Side-chain requirements for a nanobody against a comatulid single-stranded DNA-binding protein

A surface that mixes exposed aromatic rings with charged groups poses a double problem: a binder must cover the rings while leaving the charges either hydrated or paired. Such a site, formed from helices, loops and a short stretch of strand, was examined on the single-stranded DNA-binding protein (mitochondrial-like isoform X1) of Comatulida. All structures and outcomes here were predicted by a structural model and, though plausible, remain untested.

Target sequence: MLRRSLIWVVAQRWMSSEPTRVEKSVNKVVLIGRIGREPEMRGSQENPCTAFPLATSENFKDKTGEYQQKTQWHRIVIFRPWLKDTVYTYAKKGSRIYLEGKIEYGQYTDDDGNTNFTTSVVADDVIFLDHRSGWTYWLE

Starting nanobody: QVQLVESGGGLVRTGGSLRLSCAASGSDARYYVKKWYRQAPGLQREWIATIFPNGKTEYASSVEGRFTGSRENEETVYLYLNNLEPEDTAVYYCEVLNLLTEEPYWGQGTQVTVSS

This is the structural model for those sequences.
Amino acid sequence: MLRRSLIWVVAQRWMSSEPTRVEKSVNKVVLIGRIGREPEMRGSQENPCTAFPLATSENFKDKTGEYQQKTQWHRIVIFRPWLKDTVYTYAKKGSRIYLEGKIEYGQYTDDDGNTNFTTSVVADDVIFLDHRSGWTYWLE
Amino acid sequence: QVQLVESGGGLVRTGGSLRLSCAASGSDARYYVKKWYRQAPGLQREWIATIFPNGKTEYASSVEGRFTGSRENEETVYLYLNNLEPEDTAVYYCEVLNLLTEEPYWGQGTQVTVSS
């Protein structure tokens, strides 16, 4: 709860002023990359999402002086109703997109009882960058 | 302006079938997602199926295997209700979500009544 929750009395806290201030923070992720496989509808019926992997690549010079390519895969999830449906409808494996969102961490217990940690980018906006698709004409 | 017409409800015996129709016309019709909901008296409205503009479909677990959605054209989708049970008795609604404008539109509902 609020910063003042470290204090003595939960009940007395309600008798004071209403102003609650959350210290400013920033959680922002921006990616441009290619969708690695067809987006899927996931999540519960009450909170559905569209999910897919996104690839980003970079070149670097290794210690032997040779150039190498490093590809990283980002787990993307979209909950915003119209955006999740748009991406689910029009995005394909290989689509090039720009996205903005935030990083979130989660965990789950698998069938063997092991705890597994996940990292996801929750996208709040997606722009399709592939101009050769018929549907990109509509988004312009 | 979206013109939204639902039809196909009626009275049917247990085990029977119906075809519901949702027709939504407008200049943006190719961007319409059609979502089917139902509401029995005294219960909350329940999502049951979504038909996307590209023909993809999603179903609630309560109806999967019995109900089938299909896209006829940009304006019209059908929901085929098979193996109906009395518990399926409800008013069925079509919601149209315009993906371009982010505006939802609701139909008036069509009554489905399943008798024993």

Residues were numbered sequentially along each chain, not by an antibody convention. The starting nanobody served as the first lead.

1. N54H+L99Q ranked lower than the starting design. In the nanobody, CDR2 residue N54 had hydrogen-bonded to the backbone of target T89, and CDR3 residue L99 had rested against target D85. The variant could not be placed reliably, so either the bulkier histidine or the more polar glutamine may have been responsible.

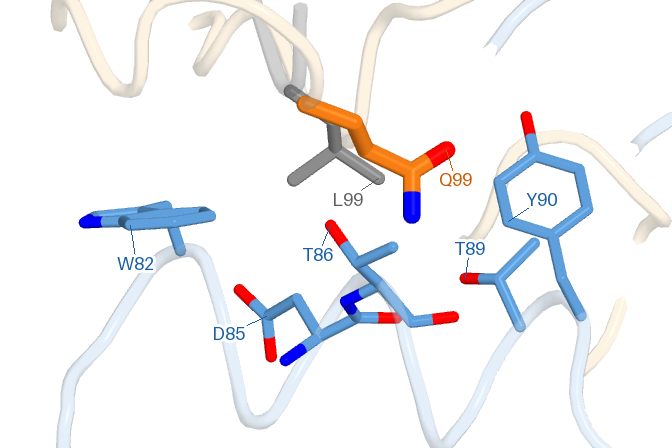
L99Q overlaid on the earlier pose, with the old side chain gray, the new one orange and target W82, D85, T86, T89 and Y90 blue. Only one of the repeated predictions is pictured each time, with dashes for its possible hydrogen bonds; the text counts only contacts that most of the models share.

2. R30E+Y31I, in CDR1, was predicted to weaken binding. Both original residues had only grazed target Y90, and no dependable pose emerged, so the contacts did not explain the loss.

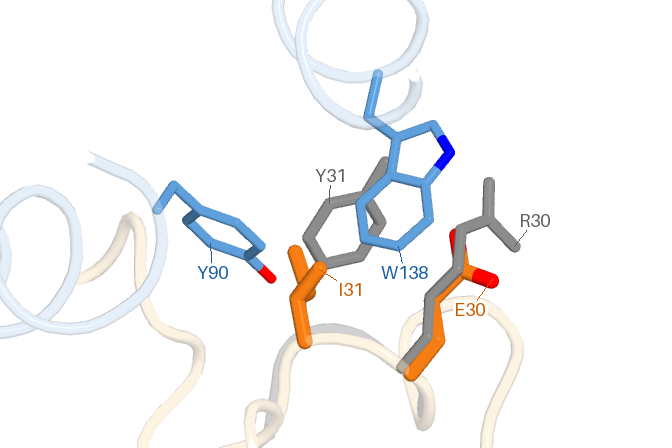
R30E+Y31I overlaid on the earlier pose, near target Y90 and W138.

3. E58D+L99I underperformed in silico. Binder E58 had lain against target M41 and Y88, hydrogen-bonding to the latter. The new geometry was uncertain, but aspartate may have been too short, or the β-branched isoleucine awkward beside target D85.

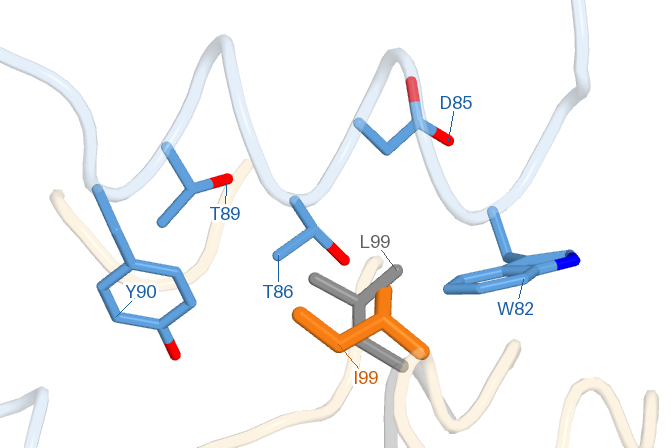
L99I on the earlier pose, with target W82, D85 and T89.

4. K56Y was predicted to destabilize the complex. This CDR2 lysine had formed a salt bridge with target E38 and met target Y88 through packing and a backbone hydrogen bond. No reliable pose was obtained, but losing the positive charge was a likely cause.

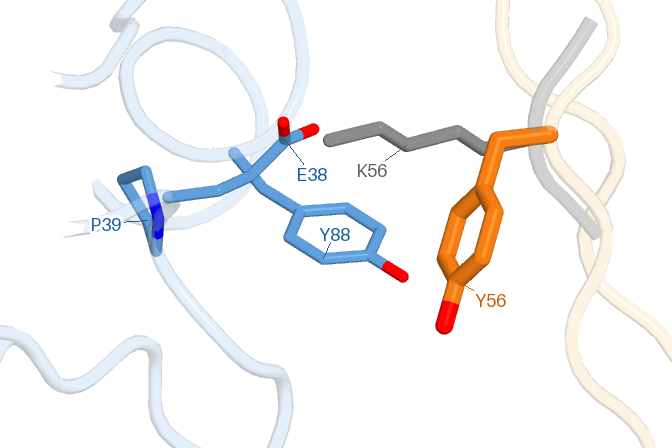
K56Y on the earlier pose, beside target E38, P39 and Y88.

5. R30K+K35E ranked below the current lead. Binder R30 had been peripheral, whereas K35 had paired with target D85 despite the like charge of target K84 nearby. Glutamate may have been repelled by D85, although the pose was uncertain and neither change was tested alone.

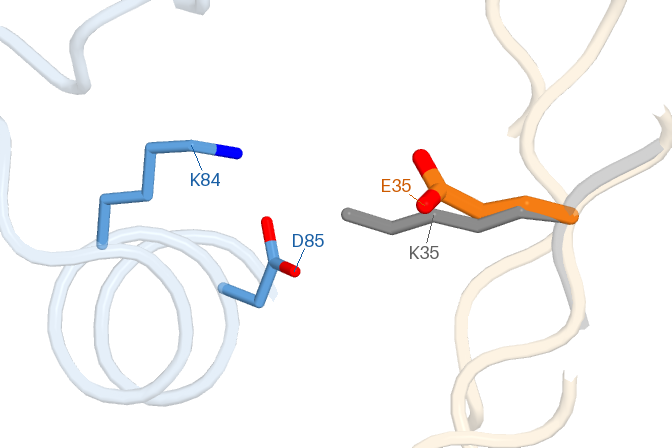
K35E overlaid on the earlier pose, with target K84 and D85.

6. F52S was predicted to impair binding. The CDR2 phenylalanine had nestled among target M41, D85 and Y88. The small, polar serine probably left that surface uncovered, though its own contacts could not be established.

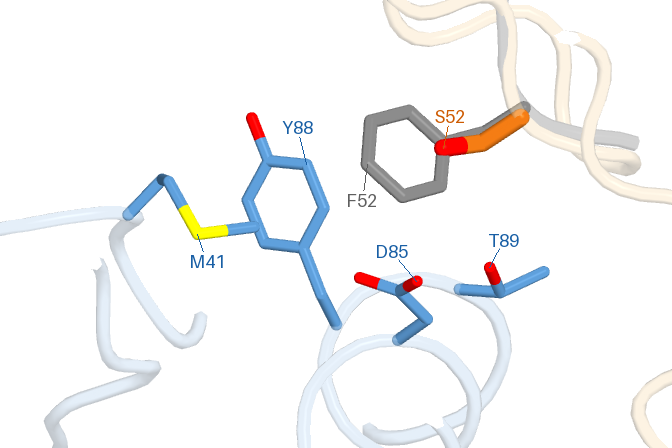
F52S on the earlier pose, among target M41, D85, Y88 and T89.

7. K56R+E58V ranked far higher and became the current lead. Arginine kept the salt bridge to target E38 and the packing against Y88, and now hydrogen-bonded to Y88 and to the backbone of target P39. Valine gave up the glutamate's hydrogen bond but stayed against target M41. Elsewhere, binder N54 and S61 gained hydrogen bonds to the target's Y88 backbone and Q45, respectively, and binder L99 reached target W135. A broader hydrogen-bond donor and a nonpolar neighbour for methionine were both plausible benefits, but their effects could not be separated.

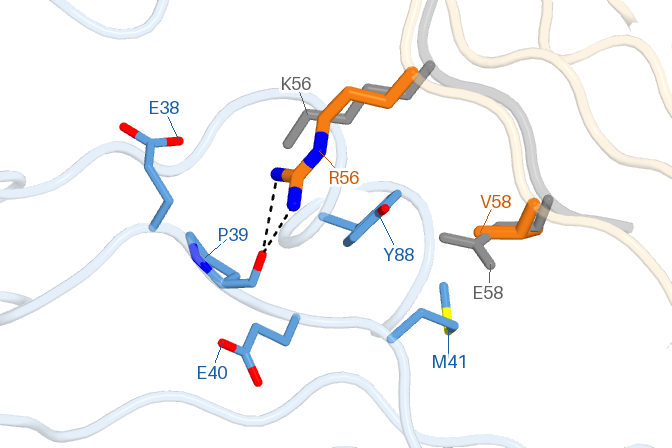
K56R+E58V with target E38, P39, E40, M41 and Y88.

8. R56Y+L100F was predicted to weaken binding greatly. Tyrosine could not replace the arginine's salt bridge to target E38, which suggested the same problem as in design 4. Binder L100 had only brushed target W135 and T136, and without a trustworthy pose the phenylalanine's role remained unknown.

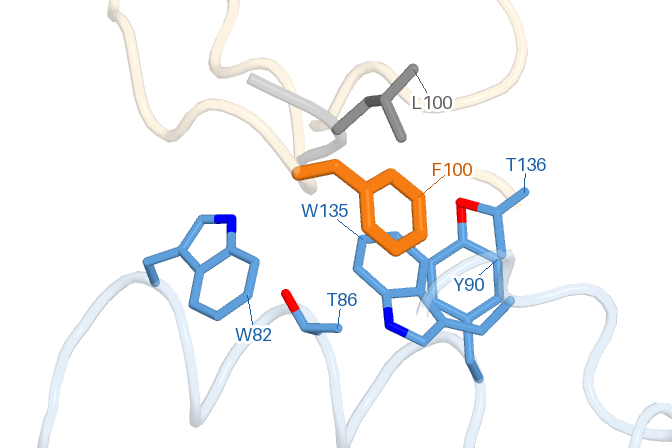
L100F on the earlier pose, near target W82, Y90, W135 and T136.

9. F52Y+P104N outperformed the current lead in silico and replaced it. Tyrosine preserved the ring's packing against target D85 and Y88 and added a hydrogen bond to D85. Binder L99 shifted from target W135 to T86, T89 and Y90, while binder Y31 lost its packing against Y90. The new hydroxyl offered the simplest explanation, although position 104, which made no persistent contact before or after, could have acted through the shape of CDR3.

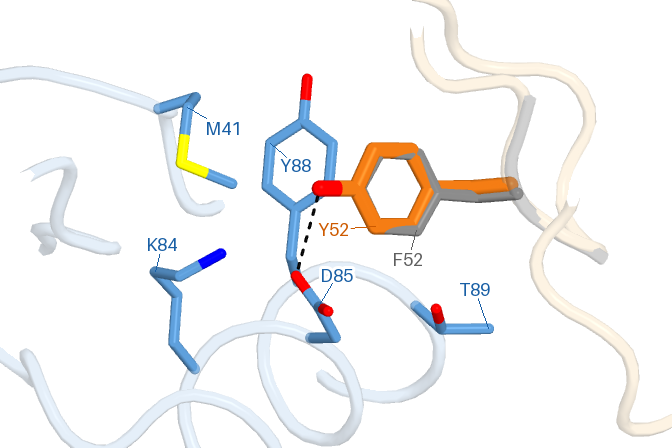
F52Y among target M41, K84, D85, Y88 and T89.

10. Y52K ranked far lower. The change removed the ring and hydroxyl that had engaged target D85 and Y88, and left the pose unresolved. Lysine might in principle have paired with D85, but this result, like that for serine, suggested that the position needed aromatic packing.

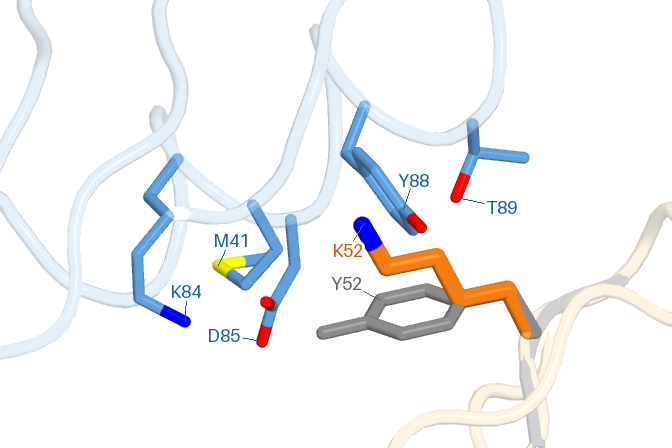
Y52K overlaid on the earlier pose, with target K84, D85 and Y88.

11. N54Y+L99V was predicted to destabilize the complex severely. Binder N54 had hydrogen-bonded to the target backbone at Y88 and T89. Binder L99 had spanned target D85, T86, T89 and Y90, its own backbone bonding to target W82. No reliable placement was found; tyrosine may have been too large, or valine too short.

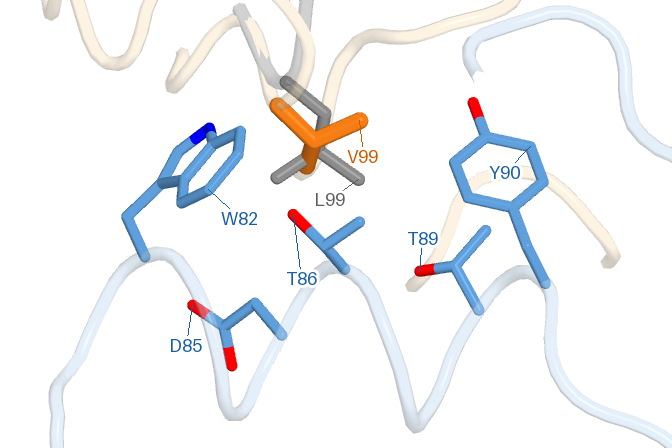
L99V on the earlier pose, beside target W82, D85, T86, T89 and Y90.

12. E103T, in CDR3, was predicted to improve binding and was carried forward. The glutamate had made no lasting contact, and threonine only skimmed target W82. Binder Y31 regained target Y90, but binder K35 lost its salt bridge to target D85, and L99 lost its hydrogen bond to target W82 and its packing against T86. These contacts did not readily explain the gain, which may have reflected charge or loop conformation.

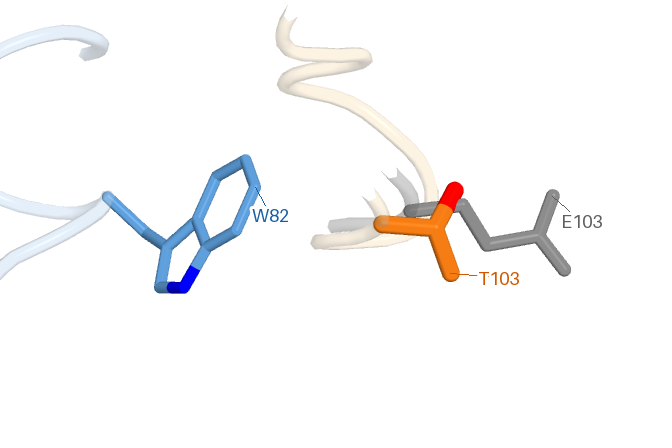
E103T near target W82.

13. L97G+T101R ranked about level with the current lead and was not retained. Glycine gave up most of the leucine's contact with target W82, while neither side chain at 101 engaged the target steadily. Binder L99 settled against W82 and K35 recovered its salt bridge to target D85, perhaps in compensation.

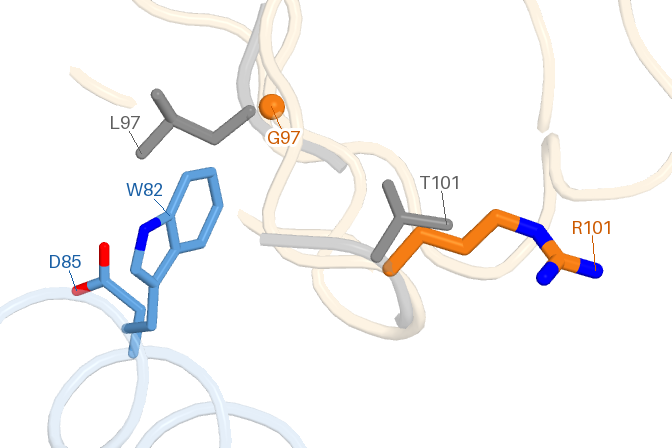
L97G+T101R with target W82 and D85.

14. Y31F+L97G left predicted binding essentially unchanged, and the current lead stood. Phenylalanine lay against target Y90 and W135 as tyrosine had. Binder L99 again met target W82 as position 97 withdrew, suggesting that either leucine could cover the indole.

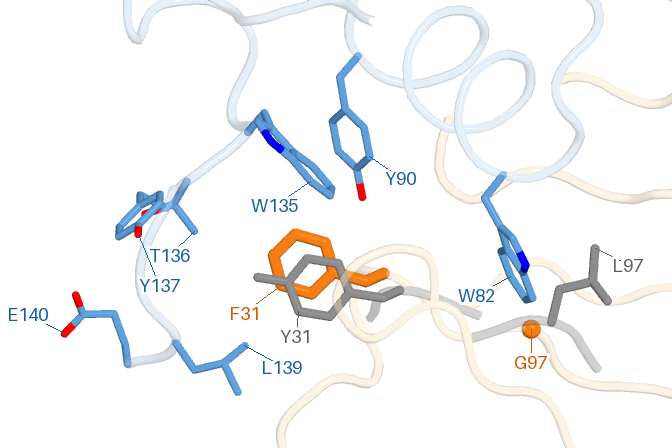
Y31F+L97G with target W82, Y90, W135 and Y137.

15. Y31F+T101R performed comparably to the current lead in silico and was not adopted. The ring at 31 kept its contacts with target Y90 and W135, and R101 found no stable partner. The hydroxyl of binder Y31 therefore appeared dispensable.

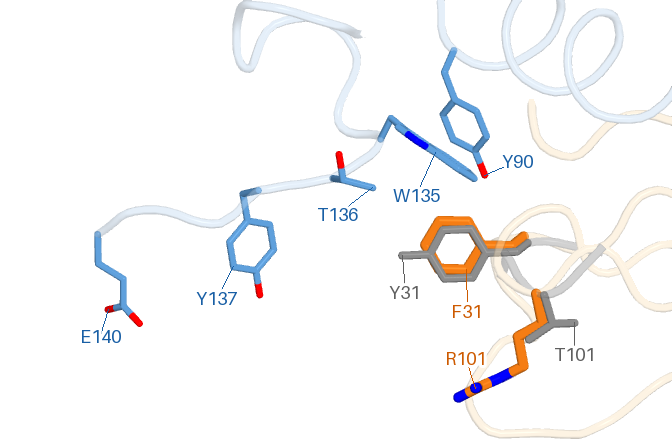
Y31F+T101R with target Y90, W135, T136, Y137 and E140.

Design 12, carrying F52Y+K56R+E58V+E103T+P104N, was the best overall. It ranked far higher than the starting nanobody, and its interface was predicted with confidence.

Final nanobody: QVQLVESGGGLVRTGGSLRLSCAASGSDARYYVKKWYRQAPGLQREWIATIYPNGRTVYASSVEGRFTGSRENEETVYLYLNNLEPEDTAVYYCEVLNLLTETNYWGQGTQVTVSS

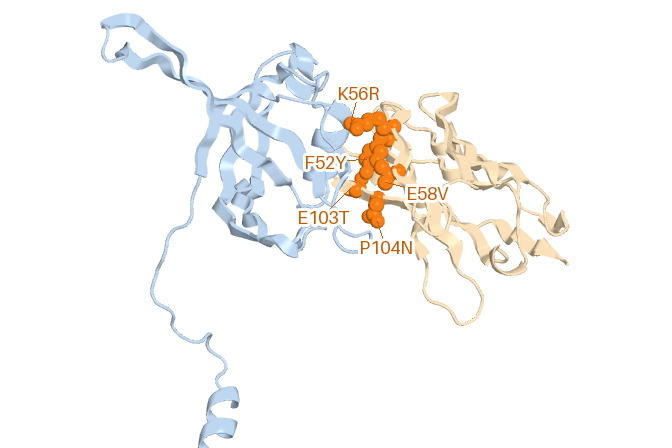
The final complex, with the target pale blue, the nanobody pale orange and side chains that differ from the start as orange spheres.

The predictions favored an interface centred on the binder's CDR2. Position 56 called for a cation facing target E38, and position 52 for an aromatic ring against target D85 and Y88. The best combination used arginine and tyrosine there, with valine at 58 against target M41 and a compact asparagine at 54 bonding to the backbone of target T89. Around this core, either tyrosine or phenylalanine at 31 covered target Y90 and W135. The CDR3 leucines met target W82, D85, W135 and Y137, framework W47 and S61 held target Q45, and threonine was preferred to glutamate at 103.

Binder positions 97 and 101 tolerated the changes tried. The predictions argued most directly against serine or lysine at 52 and tyrosine at 56. Replacing L99, enlarging N54, shortening 58 to aspartate or making 30 or 35 acidic was also disfavored, although that evidence came only from paired changes.